A proline flanked by arginines marks one face of the target, a thioesterase from Actinomycetes. Around it, strands present valine, alanine and phenylalanine side chains, while the adjoining loops add positive charge.

The target sequence is: MRHIYHCPLRWSDMDAYGHVNNAIFLRYLEEARIDFFSLRGKESKQGSVVARHEIDYRRQLAHRPTPVTIELWVTEVKAASFTVSYEVKDADVIYVQASTVVVLFDFETQRPRRVTAEEREFLLKYRDDAAEEAVAA

The starting design, a helical minibinder of 63 residues, is: SLRERIFEAIRSDEEFRARFEAAYIEVLGGTAEEFNRRWANPDNVPELIDEHFDLLDALEARQ

Predicted complex (target, then binder):
Amino acid sequence: MRHIYHCPLRWSDMDAYGHVNNAIFLRYLEEARIDFFSLRGKESKQGSVVARHEIDYRRQLAHRPTPVTIELWVTEVKAASFTVSYEVKDADVIYVQASTVVVLFDFETQRPRRVTAEEREFLLKYRDDAAEEAVAA
Amino acid sequence: SLRERIFEAIRSDEEFRARFEAAYIEVLGGTAEEFNRRWANPDNVPELIDEHFDLLDALEARQ
């Protein structure tokens, strides 16, 4: 299933032309990830680091008082990393398509660590069944 | 730059690297020279991390 985050648009996010600055979309994606990980509860204090973003800017997003929708889902879970995919959108418009590779990391040892069984179970709930079926077909 | 510092810390961890190199040679039949070439390129580090744990899992499954 896809996780849904309603992202507020702030005036300070806009460029001189009244559209969300391209760099600010990375912050919106981060907000969506923070909201997504809050579903695991506060007892999950294990670390991670972003290794890579890929972002396609499809359409400009103008300032408005209503939030934009960010859909977030998991596209891959590996031994020590996972990939999150996003669509920043309204009902009829996709503004941004993106993905983020996250590496599991233990900040006390300064080493990568495995995805735990609990983390894997959580992440697998958020695979996108429609996209997964289309790839398999 | 935080990402760069974290990946540099991983690349400079000799114990982690040595365990991974040994698993690469034992499981895949690779060479130390081949491993070192891949390890030296920082762009390979995320993929190498996943490969490391996959090789360890493969060793455990042989037990």

All structures and binding effects described here are computed, and none is measured. Each mutant is made by editing the running best, initially the starting design, and is compared with it. Edits are carried forward only where stated.

## Positions 6 and 8

The mutant with valine in place of Ile6 and aspartate in place of Glu8 is predicted to perform better than the starting design, which has no reliable bound pose. In helix 1, Val6 now rests against target Val49, Phe105 and Phe107, while Asp8 makes no lasting contact. The smaller side chain plausibly suits this nonpolar patch, although the edits are not tested separately. Both are carried forward.

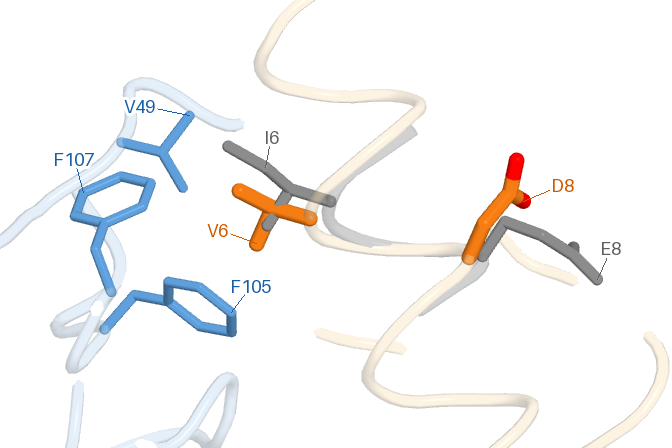
Valine in place of Ile6 and aspartate in place of Glu8, with old side chains gray, new ones orange, and target Val49, Phe105 and Phe107 blue. The close-ups each come from a single predicted structure, whose polar contacts are dashed; the discussion ignores those that don't recur across predictions.

## Positions 50 and 57

When tyrosine in place of Asp50 and asparagine in place of Asp57 are introduced, predicted binding is greatly weakened. From helix 4, Asp50 lies against target Lys78 and hydrogen-bonds to Ser81 and the backbone of Ala80 and Ser81. Binder Asp57 forms a salt bridge with target Arg114. The mutant lacks both carboxylates and cannot be placed reliably; either edit could be responsible.

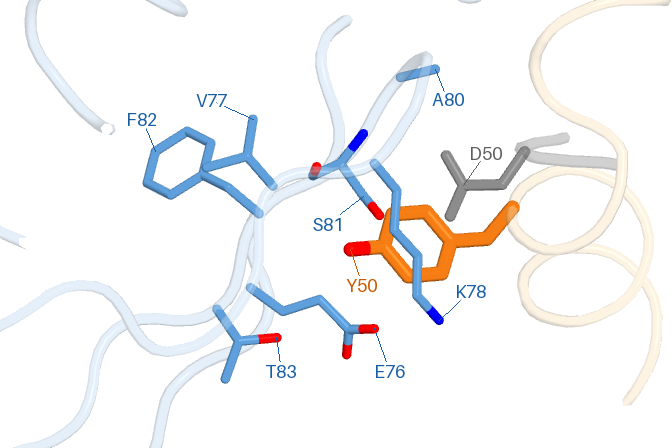
Tyrosine in place of Asp50, overlaid on the earlier pose near target Lys78, Ala80 and Ser81.

## Position 36

For glutamate in place of Asn36, the computed call is no difference. Neither side chain keeps contact with the target from this helix 3 position, which probably explains why the added charge is tolerated.

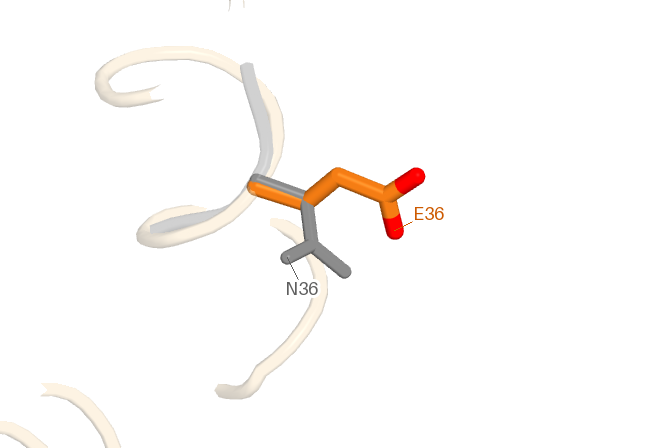
Glutamate in place of Asn36, with no target residue near enough to draw.

## Position 16

Histidine in place of Phe16 is expected to make the binder inferior to the running best. The phenylalanine in helix 2 leans on target Pro112, whereas the mutant's pose is uncertain. A polar imidazole is probably a poorer partner for proline's hydrocarbon ring.

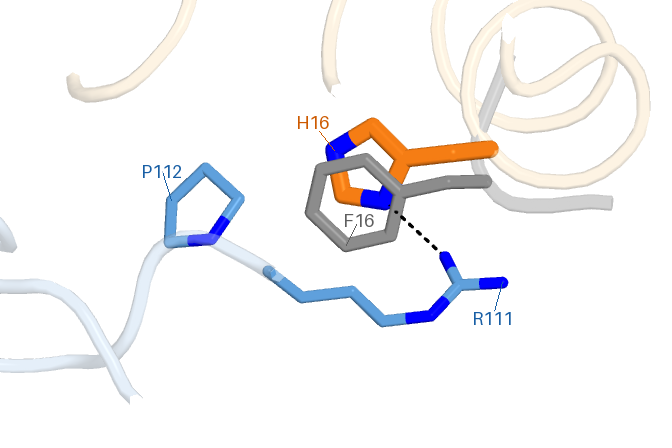
Histidine in place of Phe16, beside target Arg111 and Pro112.

## Position 53

The mutant with isoleucine in place of Phe53 is assessed against the running best, and its modelled binding is judged worse. Phe53, in helix 4, spans target Ala80, Pro112, Arg113 and Arg114. Isoleucine yields no dependable pose, suggesting that it cannot cover the surface a broad, flat ring does.

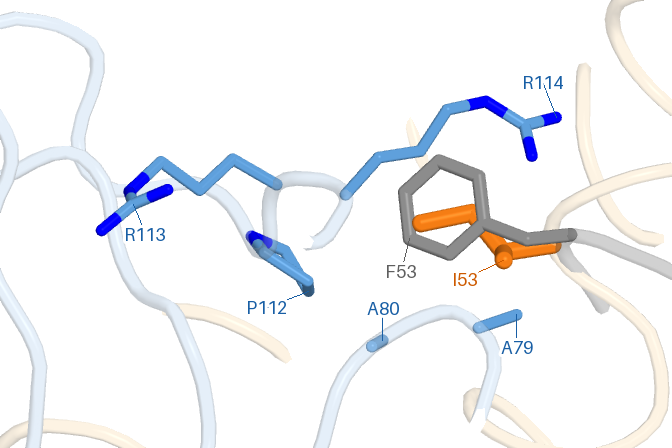
Isoleucine in place of Phe53, near target Ala80, Pro112, Arg113 and Arg114.

## Position 45

With methionine in place of Val45, predicted affinity improves. Neither residue makes steady contact from this helix 4 position. The only new feature is that binder Arg19 approaches the like-charged target Arg111, so the contacts do not explain the gain. Met45 joins the running best.

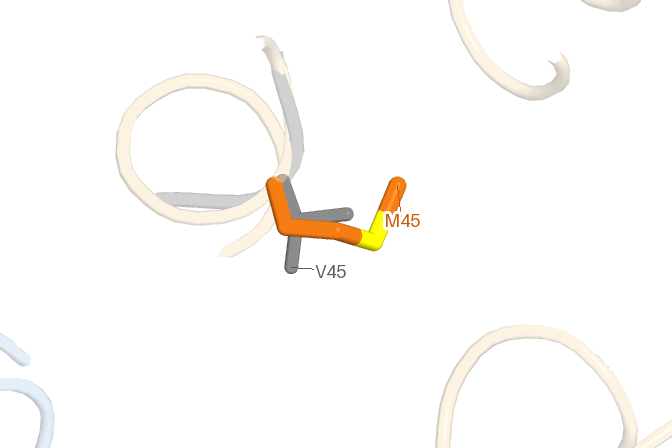
Methionine in place of Val45, with no target residue within drawing range.

## Position 50

The mutant carrying tyrosine in place of Asp50 alone is predicted to perform far worse than the running best. The aspartate's contacts with target Lys78, Ala80 and Ser81 give way to an unresolved pose, so this edit is damaging even with binder Asp57 intact. A compact carboxylate can accept several hydrogen bonds from a turn of the target chain, an arrangement a bulky phenol is unlikely to reproduce.

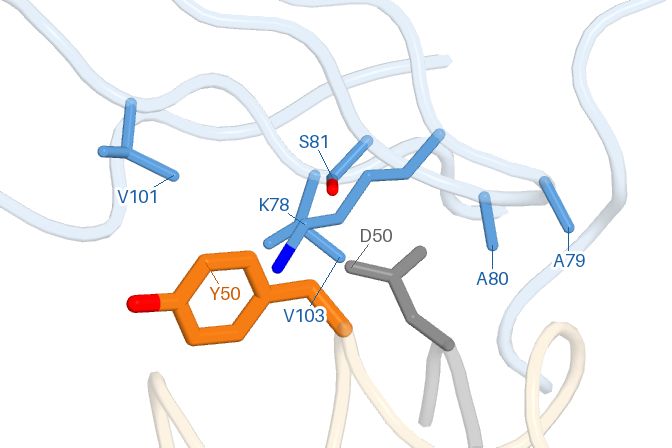
Tyrosine in place of Asp50, beside target Lys78, Ala79, Ala80 and Ser81.

## Position 10

When methionine is introduced in place of Ile10, computed binding is greatly weakened. Ile10, in helix 1, bridges target Phe105 and Pro112, but methionine keeps only the proline. New contacts from binder Pro46 and Ile49, to target Ala51 and Val103 respectively, do not compensate. Branched isoleucine may fill this space better than a flexible, unbranched chain.

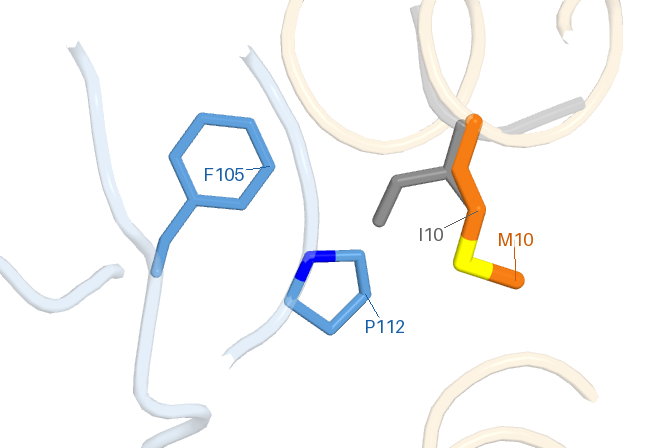
Methionine in place of Ile10, with target Phe105 and Pro112.

## Positions 10 and 15

Leucine in place of Ile10, with glutamine in place of Glu15, is expected to give an inferior binder. Leucine also keeps target Pro112 and loses Phe105, while the salt bridge from helix 2 to target Arg111 dwindles to a glancing contact. Among other shifts, binder Leu2 leaves target Val49 and binder Val6 leaves target Phe107. Isoleucine's shape again appears useful, but the lost charge may also contribute.

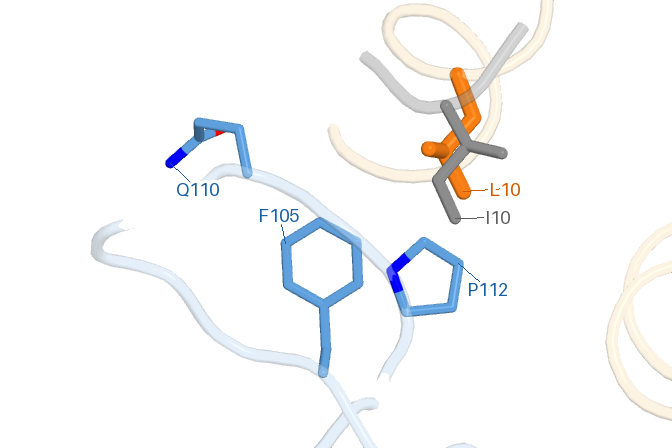
Leucine in place of Ile10, with target Phe105, Gln110 and Pro112.

## Position 16 again

The mutant with leucine in place of Phe16 is compared with the running best, and its modelled binding is judged better. Leucine meets target Pro112 as phenylalanine does, so the contacts alone do not account for the gain. Taken with histidine, the result suggests that nonpolar character matters here and aromaticity is dispensable. Leu16 is carried forward.

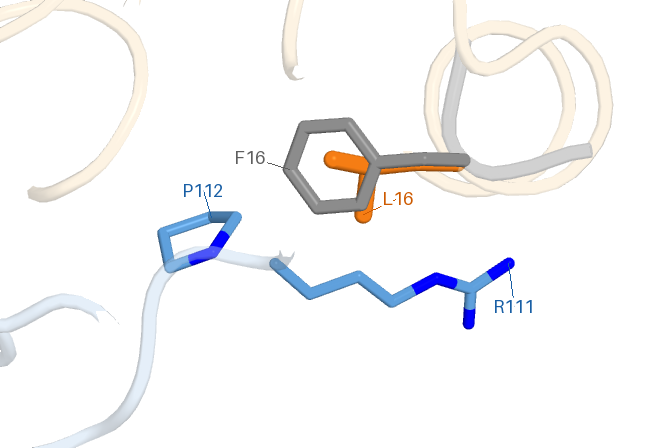
Leucine in place of Phe16, beside target Arg111 and Pro112.

## Position 9

With leucine in place of Ala9, predicted affinity is about maintained. From helix 1, alanine only grazes target Phe105 and Gln110, whereas leucine settles against both. The fuller contact brings no evident benefit, and the binder keeps Ala9.

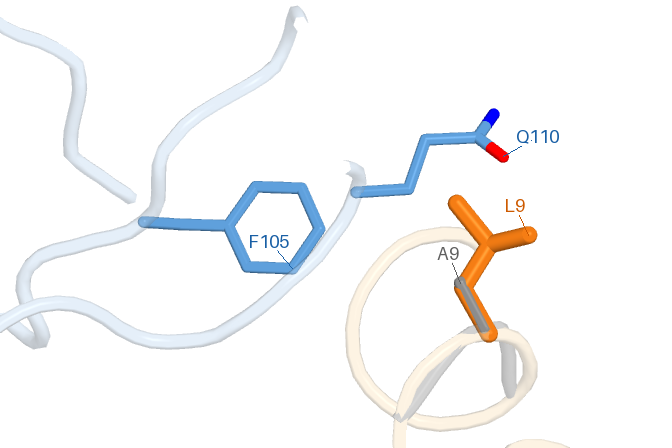
Leucine in place of Ala9, with target Phe105 and Gln110.

## Position 2

The mutant with glutamate in place of Leu2 is predicted to perform on par with the running best. Both side chains lie against target Val49 and Phe107. At the start of helix 1, glutamate's methylene groups may supply the contact while its charge stays in water. Leu2 is retained.

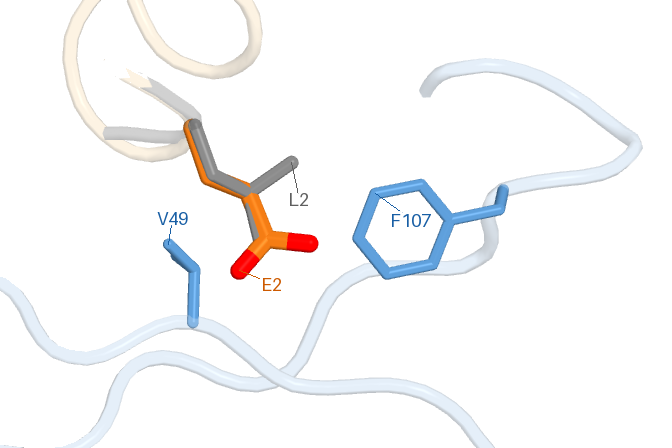
Glutamate in place of Leu2, with target Val49 and Phe107.

## Position 6

When phenylalanine is introduced in place of Val6, modelled binding is greatly weakened. The ring keeps target Val49 and Phe105 but trades Phe107 for Arg111 and Pro112. Binder Ile10 also loses target Phe105, although binder Arg3 and Leu16 gain contacts. The large side chain seems to disturb the seating of helix 1.

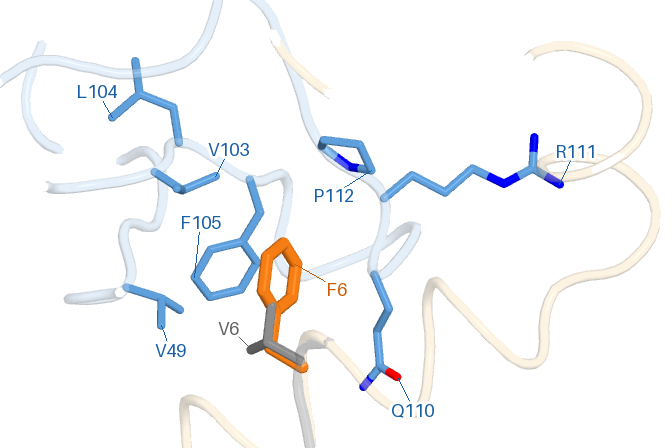
Phenylalanine in place of Val6, among target Val49, Phe105, Arg111 and Pro112.

## Position 6 again

Tryptophan in place of Val6 is expected to make the binder far inferior to the running best. It retains valine's partners and adds target Gln110, but binder Leu2 parts from target Val49 and Phe107, and binder Pro46 reaches target Ala51. As with phenylalanine, the extra bulk appears to displace neighbours, which points to limited room at this position.

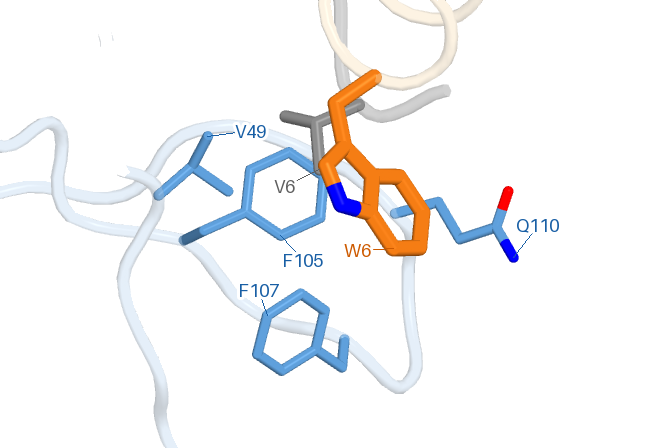
Tryptophan in place of Val6, among target Val49, Phe105, Phe107 and Gln110.

## Position 53 again

Set against the running best, the mutant with glutamine in place of Phe53 is judged far worse in computed binding. The ring's contacts with target Ala80, Pro112, Arg113 and Arg114 are replaced by no convincing pose. Although arginines are charged, their stems offer nonpolar surface, as do proline and alanine. Glutamine lacks both the ring's breadth and its hydrophobicity, which may explain a steeper loss than with isoleucine.

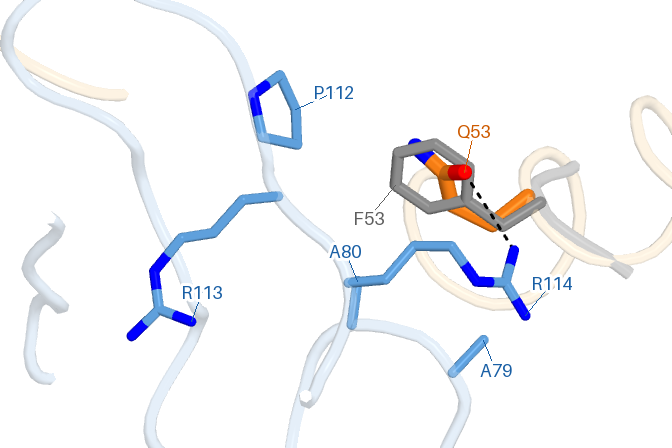
Glutamine in place of Phe53, near target Ala80, Pro112, Arg113 and Arg114.

## Position 46

With tryptophan in place of Pro46, predicted affinity worsens. Proline touches target Val103, and tryptophan extends this to Ala51, Arg52 and Val101. The wider contact does not explain the loss; the indole may fit awkwardly, or proline's rigidity may help shape the early part of helix 4.

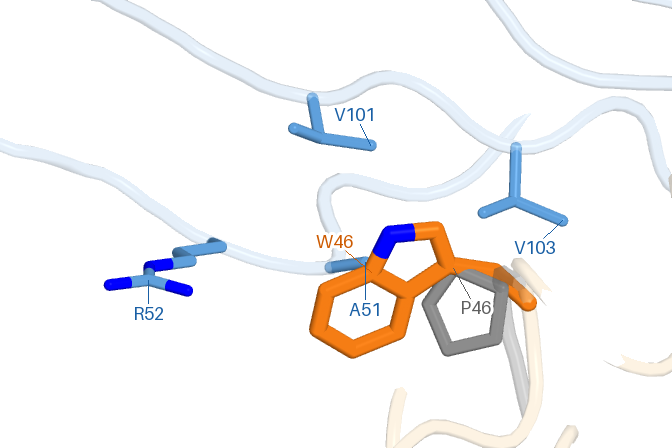
Tryptophan in place of Pro46, with target Ala51, Arg52, Val101 and Val103.

## Positions 7 and 13

The mutant with methionine in place of Phe7 and tyrosine in place of Asp13 is predicted to perform far worse than the running best. Phe7 normally rests on target Ala51, and Asp13, in the loop after helix 1, forms a salt bridge with target Arg111. The mutant has no well-defined pose. Losing the ring, the charge or both could account for this.

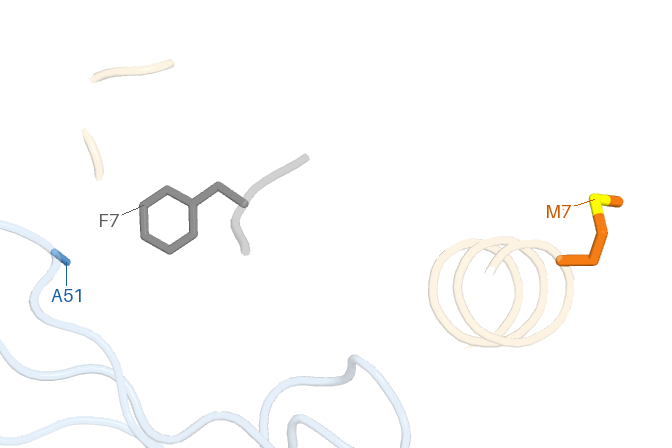
Methionine in place of Phe7, overlaid on the earlier pose near target Ala51.

## Positions 2 and 3

When isoleucine in place of Leu2 and asparagine in place of Arg3 are introduced, computed binding is weakened. Ile2 keeps target Phe107 but loses Val49. Arg3 lies along target Ala51 and hydrogen-bonds to its backbone, whereas the shorter asparagine touches target Val49 and bonds to the Val50 backbone. Gains elsewhere, including a backbone hydrogen bond from binder Asp43 to target Arg52, do not offset the change. The tolerance of glutamate at position 2 hints that Arg3 matters more, but neither edit is isolated.

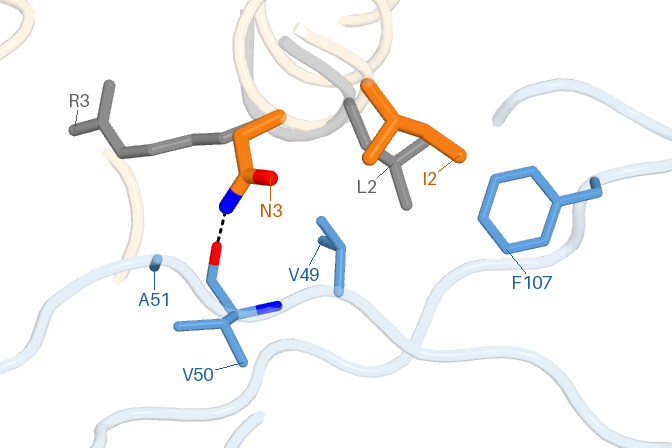
Asparagine in place of Arg3 and isoleucine in place of Leu2, with target Val49, Val50, Ala51 and Phe107.

## Positions 6 and 15

Glutamate in place of Val6, with tryptophan in place of Glu15, is expected to give a far inferior binder. Glu6 keeps valine's partners, probably at the cost of burying a charge among nonpolar groups. Trp15 lies against target Arg111 without the former salt bridge. Binder Leu2 loses its contacts and Arg3 its hydrogen bond, while Phe7 and Leu16 gain contacts. Either edit could drive the decline.

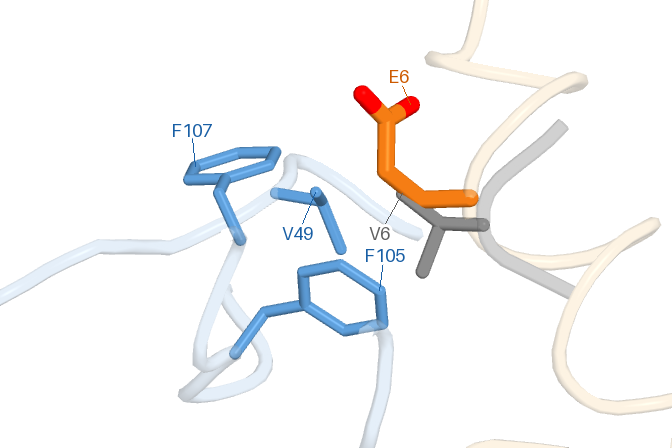
Glutamate in place of Val6, among target Val49, Phe105 and Phe107.

## What the target asks of a binder

The best design overall carries valine in place of Ile6, aspartate in place of Glu8, leucine in place of Phe16 and methionine in place of Val45. It is predicted to bind far better than the start, with a confidently modelled interface.

Its sequence is: SLRERVFDAIRSDEELRARFEAAYIEVLGGTAEEFNRRWANPDNMPELIDEHFDLLDALEARQ

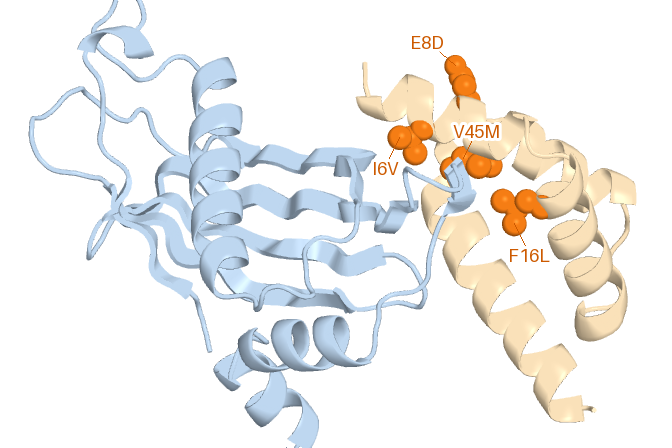
The final complex, with the target pale blue, the binder pale orange and side chains that differ from the start as orange spheres.

The predictions favor closely fitted nonpolar side chains over target Val49, Phe105, Phe107 and Pro112: a small valine at binder position 6, isoleucine at 10 and leucine at 16. In helix 4, they favor aspartate at 50 to hydrogen-bond with target Ala80 and Ser81, phenylalanine at 53 to cover the proline and adjacent arginines, and proline over tryptophan at 46. Methionine is preferred at 45 for reasons the contacts leave open.

Other features are tested only through paired edits and are therefore less certain. Binder Arg3 and Phe7 engage target Ala51, binder Asp13 and Glu15 pair with target Arg111, and binder Asp57 pairs with target Arg114. Positions 2, 9 and 36 each tolerate the single edit tried there.

The predictions disfavor bulk, and probably charge, at position 6, methionine at 10, polar side chains at 16 and 53, and a large aromatic at 50. On this surface, they reward preserving the fit of neighbouring residues more than reaching additional target residues.